Side-chain replacements in an antibody Fv designed against p53 and DNA damage-regulated protein 1

The starting design is an antibody Fv that lies across a helical, arginine-rich surface of its target, p53 and DNA damage-regulated protein 1 from Nematocera. All structures and binding effects described here are computed, and none is measured.

Target sequence: MASNSRKMTEILQETERVADQVLMRKQELIALDKRRQETREAIRTIRKSFPQEDSKLWITVGSMLMKQKQPKALELLQKDADQIEEEIKRIRTEQKLLISRQRDLEHESPLRGFDLKPMSAAEINAIRSNLPQF

Starting design: VH: EVTLKESGPALVKPTQTLTLTCTFSGFSLSLAVTHAGWIRQPPGKALEWLANIRSNGKKYYNPSLKNRLTISKDTSKNQVVLTMTNMDPVDTATYYCARVDFGSFEVWGQGTMVTVSS VL: DIQMTQSPSSLSASVGDRVTITCLASEDIDNYLAWYQQKPGKAPKLLIYAASTLESGVPSRFSGSGSGTDYTLTISSLQPEDFATYYCQQEIDYPLTFGGGTKVEIK

Folding the sequences together gives this model.
């Protein structure tokens, strides 16, 4: 009886933790995609509108605003783009692992046979009132 | 204006190695943002990606071609080169080079038809 | 590998019609999708990148939409010069992959 209640509580806690991480990775991907598209448009604009190598341009790399000659501006933007692409790939890989873990937890859940839905605050609080303190 | 032009043999015998050259005009391969790729299209069929080379020299290949591909760039000649070994009649296609922009193919060459037959 | 499924494989429409072409990715590609137009005997031409961003010089009757795994190319009022084959391509992960194409024929 107590062993089953602790196992149920542990599975539900891990399920919530994994679901939170899936959502967090999704928000990170949205933010990185926005930076990727902004960087892409900056590079395209510079290539089309400022072909002169001695032109100085204001660019944003991450959170820094810089004034650079056109070849250096393109170099810095491309390095930032490469870093953004690598981070997106890392986070997509992590999200695939988290989704796989989430599905494993659905198989182990004592709520198996229901459609898994976000629990209400009341439901979460009811379960939490029975949790061991950490 | 950026243009690309493919060059290479129109006819190749089975088992031979194909070498295709893409020459850029109006843009320098030495710039940090110049990425290039190769795509092929068999007659009447869909497009198939072959390889990309990024400005930092990193290379990516279609794994379905079992390491038959080598992509390189020669910045002194403003060229990107594709080598494909052990050609077979099923490799008969139009071969395109393109400038790559964040994984899309922004500017395409006109393509070169390569026929593989004995 | 990310598989791209286009539908329909072909369609016929009249000048002035609204045409819709669908592209389905085997996993979430986060709007990293391009559309190409290819006329017979010509190289493909980039129409749309990042799912919805129109390439410079492309007529405004072309638009892209969608998210996640489902993407759509729309031609709001088909013109005679839009007779072509259209391809989608995911631009997020290697190997880069194309859809099978949609041939648009004018009635």

Numbering runs sequentially along each chain and follows no antibody scheme. Binder residues are marked VH or VL, and all others belong to the target. VH Val33 and VH Phe102 rest on the surface around target Ile43, while acidic residues from both chains pair with Arg36, Arg40, Arg44 and Arg47. The VL loops also reach Arg92 and Lys96. Each step is made on the best design so far, called the reference, and compared with it.

What happens with VH R99G and VL A50T together? VH Arg99 sits near the like charge of target Arg47, and VL Ala50 grazes Gln37 and Arg40. The variant ranks lower, so the starting design remains the reference. No reliable pose emerges to explain why. Glycine may loosen CDR-H3, or threonine may crowd the interface, but this step cannot separate the two.

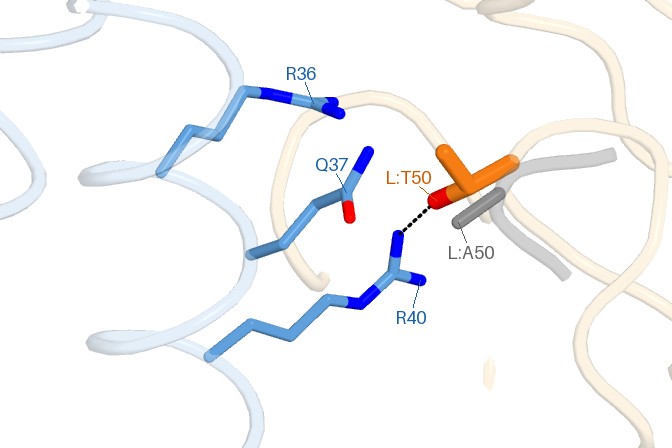
VL A50T is shown with the old side chain in gray, the new one in orange, and target Arg36, Gln37 and Arg40 in blue. Dashes in these pictures mark polar contacts in a single prediction; a bond that most other predictions lack is treated as absent in the text.

How does VH V33D/S104Q compare? VH Val33 lies against target Ile43, Arg47, Leu74 and Gln78, and VH Ser104 hydrogen-bonds to Arg40. Predicted binding is essentially unchanged, and the pair is not kept. The aspartate still touches Ile43 and Leu74 and forms a salt bridge with Arg47. The glutamine only brushes Arg40 and Arg44, and VH Asp101 loses its backbone hydrogen bond to Arg40, so gains and losses may cancel.

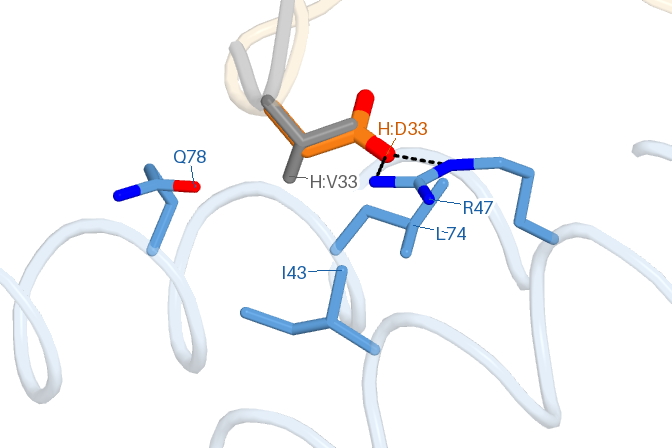
VH V33D is shown among target Ile43, Arg47, Leu74 and Gln78.

What does VL D30I do in CDR-L1? VL Asp30 forms a salt bridge with target Arg92. The variant is a better predicted binder and becomes the reference. The isoleucine settles against Leu29 and VL Ala50 meets Gln37, although VL Tyr32 loses its hydrogen bond to Asp33. Covering a leucine is probably worth more than this salt bridge, since Arg92 has other acidic partners.

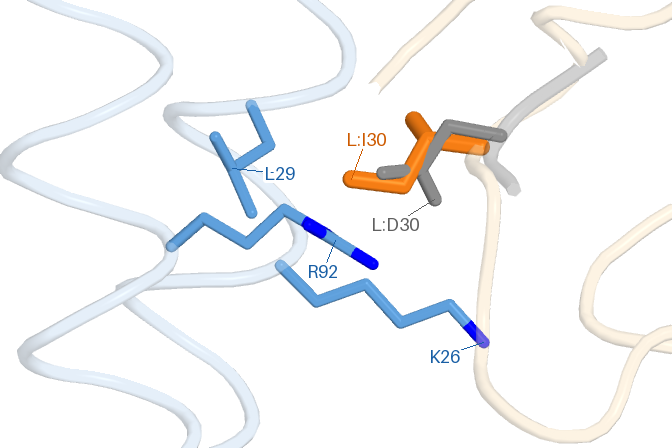
VL D30I appears beside target Lys26, Leu29 and Arg92.

And what of VL D93W in CDR-L3? VL Asp93 also pairs with target Arg92. Predicted binding is greatly reduced, and the aspartate stays. The complex cannot be modelled with confidence, so the new contacts are unknown. The lost charge pair, the bulk of tryptophan or both could be responsible.

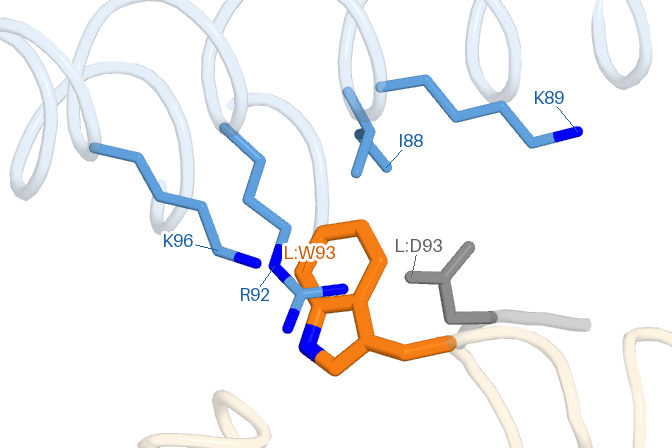
VL D93W is drawn with target Ile88, Lys89, Arg92 and Lys96.

What follows from VL E55L? VL Glu55, in CDR-L2, makes a salt bridge with target Arg44. The replacement is predicted to weaken binding and is dropped. Leucine hardly reaches Arg44, and contacts shift elsewhere: VH gains hydrogen bonds to Asp82, but VH Asp101 loses its salt bridge with Arg40 and VH Val33 leaves Ile43. The glutamate seems to help hold the whole Fv in position.

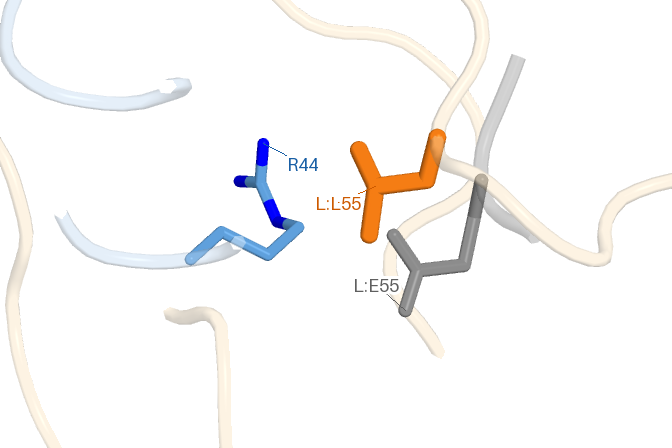
VL E55L is shown next to target Arg44.

How do VH S104E and VL E27P fare together? In the reference, VH Ser104 only skims target Arg40, while VL Glu27 forms salt bridges with Arg92 and Lys96. The variant is far inferior by the score, and neither replacement is kept. Its pose is too uncertain to interpret. Proline removes a charge and restricts the CDR-L1 backbone, which is a plausible cause, but the new VH glutamate may contribute.

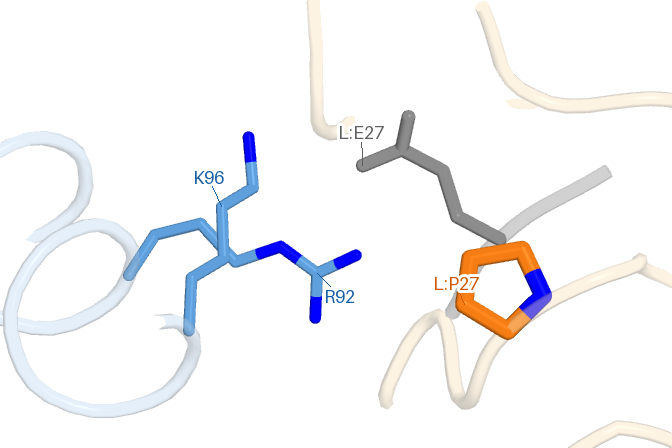
VL E27P appears with target Arg92 and Lys96.

What is the effect of VH L31S/R54K? VH Leu31 has no consistent contact with the target, and VH Arg54 pairs with Asp82. This variant ranks higher, and both replacements enter the reference. The serine lightly touches Leu74 and the lysine preserves the salt bridge, while VL Tyr32 parts from Ile88 and VL Ala50 from Gln37. These contacts do not explain the gain, and neither replacement can take the credit alone.

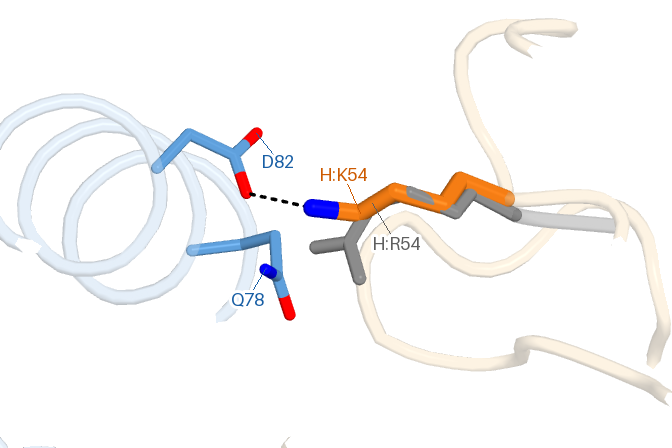
VH R54K is drawn beside target Gln78 and Asp82.

What comes of combining VH N56D with VL I92L? VH Asn56 is just within reach of target Asp82, and VL Ile92 rests on Arg92. The result is a poorer predicted binder, so the reference stands. Leucine keeps the Arg92 contact, though VL Asp28 loses its backbone hydrogen bond to that residue. The new aspartate puts a negative charge beside Asp82, making repulsion a likely contributor, although it is not tested alone.

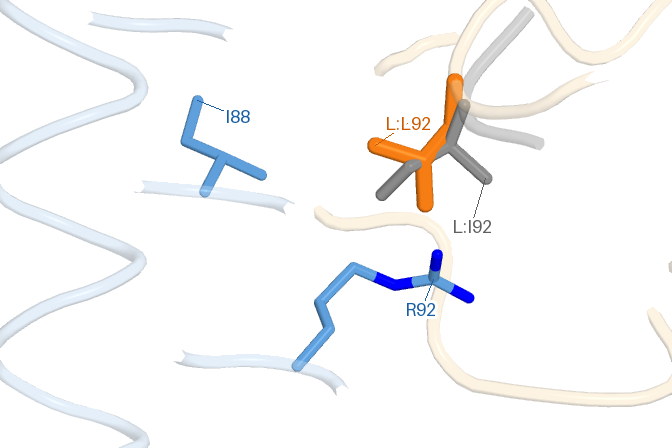
VL I92L is shown with target Ile88 and Arg92.

How does the interface respond to VH V33F? VH Val33 sits among target Ile43, Arg47, Leu74 and Gln78. The variant ranks far lower, and valine is retained. Phenylalanine touches Ile43, Gln78 and Ala81 and makes backbone hydrogen bonds to Arg47 and Gln78, but no longer meets Leu74. Nearby, VH Ala32 loses its packing against Glu75, and VH His35 against Gln78. Since the smaller aspartate is tolerated in an earlier pair, the ring probably displaces the loop by its size.

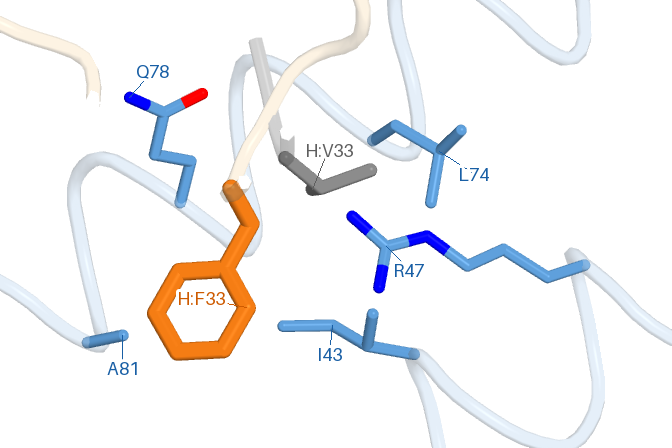
VH V33F appears amid target Ile43, Arg47, Leu74, Gln78 and Ala81.

What does VH D101Y change in CDR-H3? VH Asp101 forms salt bridges with target Arg40 and Arg44, plus a backbone hydrogen bond to Arg40. Predicted binding is reduced, and the replacement is set aside. Tyrosine keeps that hydrogen bond, bonds to the backbone of both arginines, and lies along them and Arg47. These additions apparently do not make up for removing a negative charge from so positive a patch.

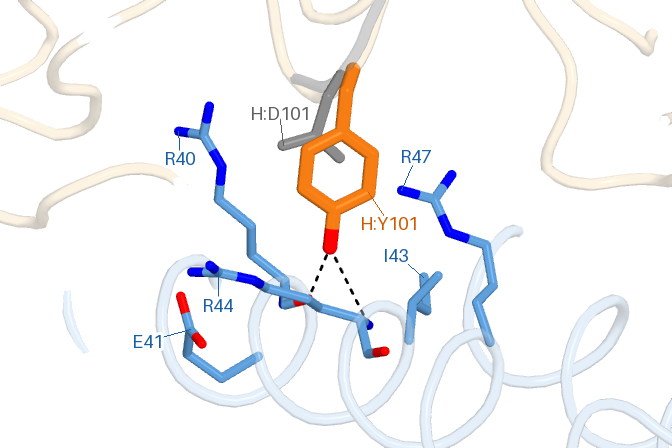
VH D101Y is drawn with target Arg40, Arg44, Arg47 and their neighbors.

Where does VL I92V rank? VL Ile92 leans on target Arg92. The variant ranks about level with the reference, which keeps isoleucine. Valine makes the same contact, suggesting that a smaller branched side chain is enough here.

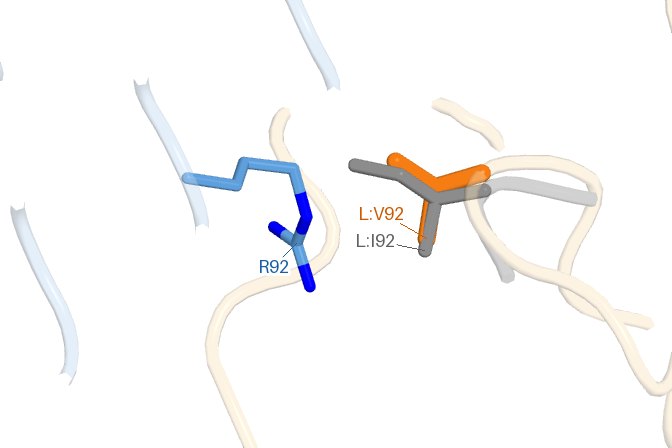
VL I92V is shown beside target Arg92.

What happens when VH R99A removes a positive charge? VH Arg99 lies against target Arg47 despite their like charges. Predicted binding is about the same, and the reference holds. Alanine makes no lasting target contact, while VL Ala50 regains Gln37. Relief from repulsion may be offset by the lost packing.

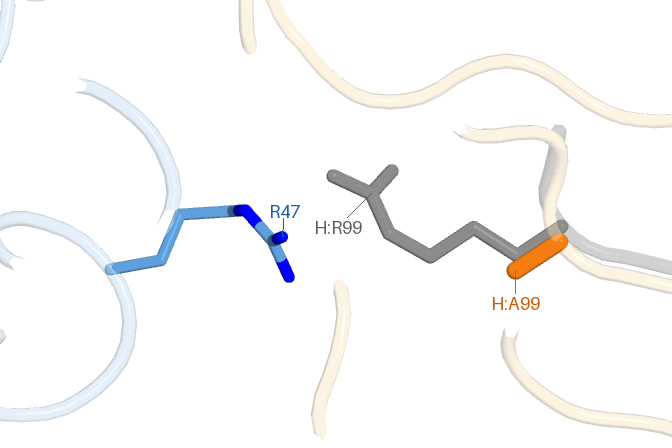
VH R99A appears with target Arg47.

How does VL Y94F compare? VL Tyr94, in CDR-L3, does not regularly touch the target. The variant is neither superior nor inferior by the score and is not adopted. Phenylalanine grazes Lys89, and VL Tyr32 returns to Ile88. The missing hydroxyl appears to matter little at this edge of the interface.

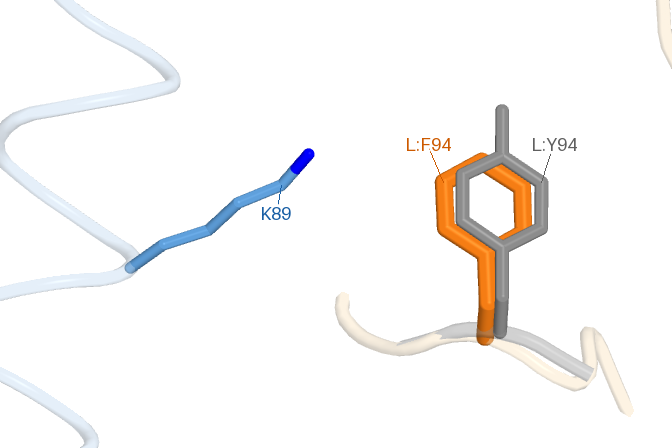
VL Y94F is drawn near target Lys89.

What about reversing a charge with VH R99E? VH Arg99 still presses against the positive target Arg47. Predicted binding is effectively unchanged, so arginine remains. The glutamate forms a salt bridge with Arg47, but VH Glu106 loses its own. The target arginine seems simply to trade one partner for another.

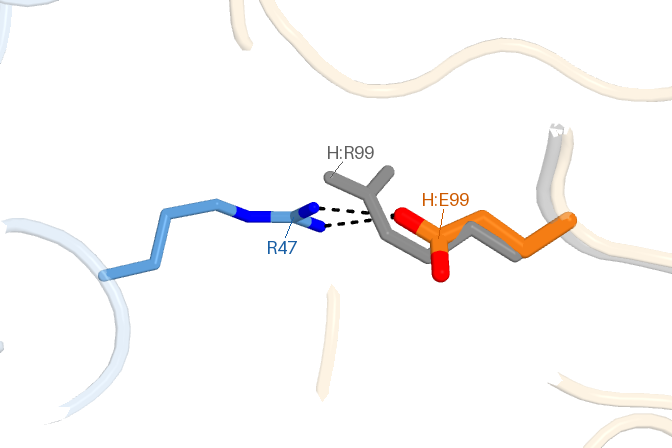
VH R99E is shown alongside target Arg47.

What do VH S31Y and VL Y32F do together? VH Ser31 brushes target Leu74, while VL Tyr32 rests against Arg36 and hydrogen-bonds to it. The variant is a much poorer predicted binder and is discarded. The new VH tyrosine finds no stable contact, and the phenylalanine lies against Asp33, Arg36 and Ile88. VL gains other contacts, but VH Ala32 leaves Glu75 and VH Val33 leaves Ile43 and Arg47. Disturbed CDR-H1 packing may explain the drop, though either replacement could cause it.

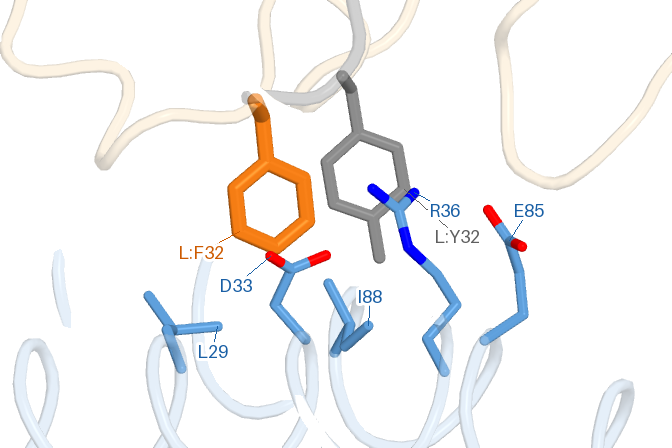
VL Y32F appears with target residues including Asp33, Arg36 and Ile88.

What results from VL S56Q? VL Ser56 makes only glancing contact with target Lys48. The two designs rank about equally, and serine stays. Glutamine engages Lys48 no more closely, which suggests a peripheral position. Elsewhere, VL Ala50 meets Gln37 and VL Tyr32 loses its hydrogen bond to Arg36.

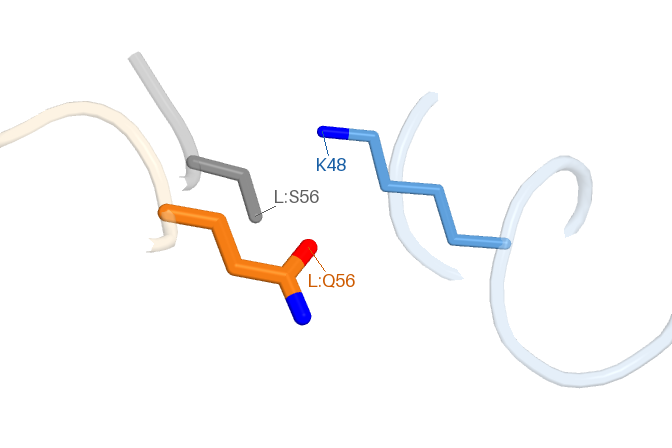
VL S56Q is drawn next to target Lys48.

How does VL Y32G fare? In the reference, VL Tyr32 meets target Arg36 through both packing and a hydrogen bond. The replacement is predicted to strengthen binding and is carried forward. Glycine scarcely contacts Arg36, and that arginine loses its salt bridge with VL Glu91, while VL Asp28 gives up its backbone hydrogen bond to Arg92. In exchange, VH Phe102 gains packing against Thr39, VL Ile30 against Asp33, and VL Ala50 against Gln37. Removing the ring may let the surrounding loops settle closer to the target.

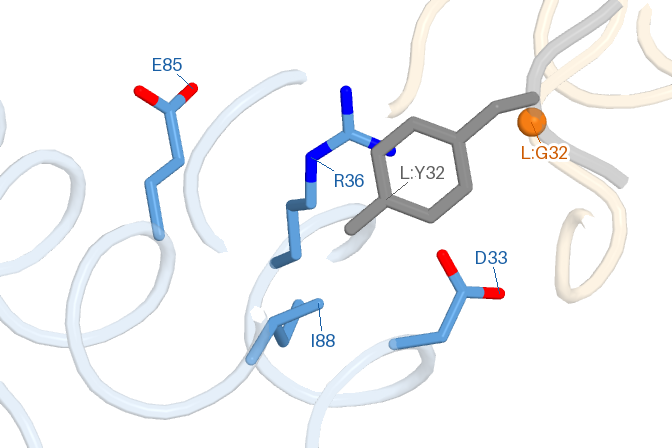
VL Y32G is shown with target Asp33, Arg36, Glu85 and Ile88.

Which design ranks highest overall? It carries VH L31S/R54K and VL D30I/Y32G. It is a far better predicted binder than the start, and its interface is modelled with confidence.

Final design: VH: EVTLKESGPALVKPTQTLTLTCTFSGFSLSSAVTHAGWIRQPPGKALEWLANIKSNGKKYYNPSLKNRLTISKDTSKNQVVLTMTNMDPVDTATYYCARVDFGSFEVWGQGTMVTVSS VL: DIQMTQSPSSLSASVGDRVTITCLASEDIINGLAWYQQKPGKAPKLLIYAASTLESGVPSRFSGSGSGTDYTLTISSLQPEDFATYYCQQEIDYPLTFGGGTKVEIK

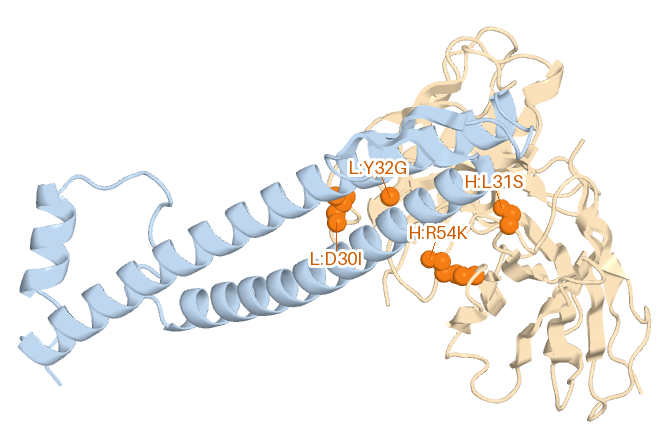
The whole final complex is shown with the target in pale blue, the binder in pale orange, and side chains that differ from the start as orange spheres.

What does this target want from a binder? The predictions favor acidic side chains facing its arginines: VH Asp101 at Arg40 and Arg44, VL Glu55 at Arg44, and VL Asp93 at Arg92. The uncharged replacement tried at each ranks lower. VH Glu106, VL Glu27 and VL Glu91 add salt bridges but are not tested individually. Target Asp82 and Glu85 pair with a positive side chain, VH Lys54.

Around these charges, the predictions favor compact packing, with valine at VH 33, hydrophobic isoleucine at VL 30 against Leu29, glycine at VL 32, and isoleucine or valine at VL 92. The aromatic VH Phe102 and VL Tyr49 make broad contacts, though neither is varied. VH 99, VL 56 and VL 94 tolerate the single replacements tried.

The predictions argue against large aromatic rings at VH 33, VH 101 and VL 93. With less certainty, because these come in pairs, they also disfavor proline at VL 27 and an acid at VH 56 beside Asp82. A new contact is best weighed against what the neighboring loops gain or lose with it.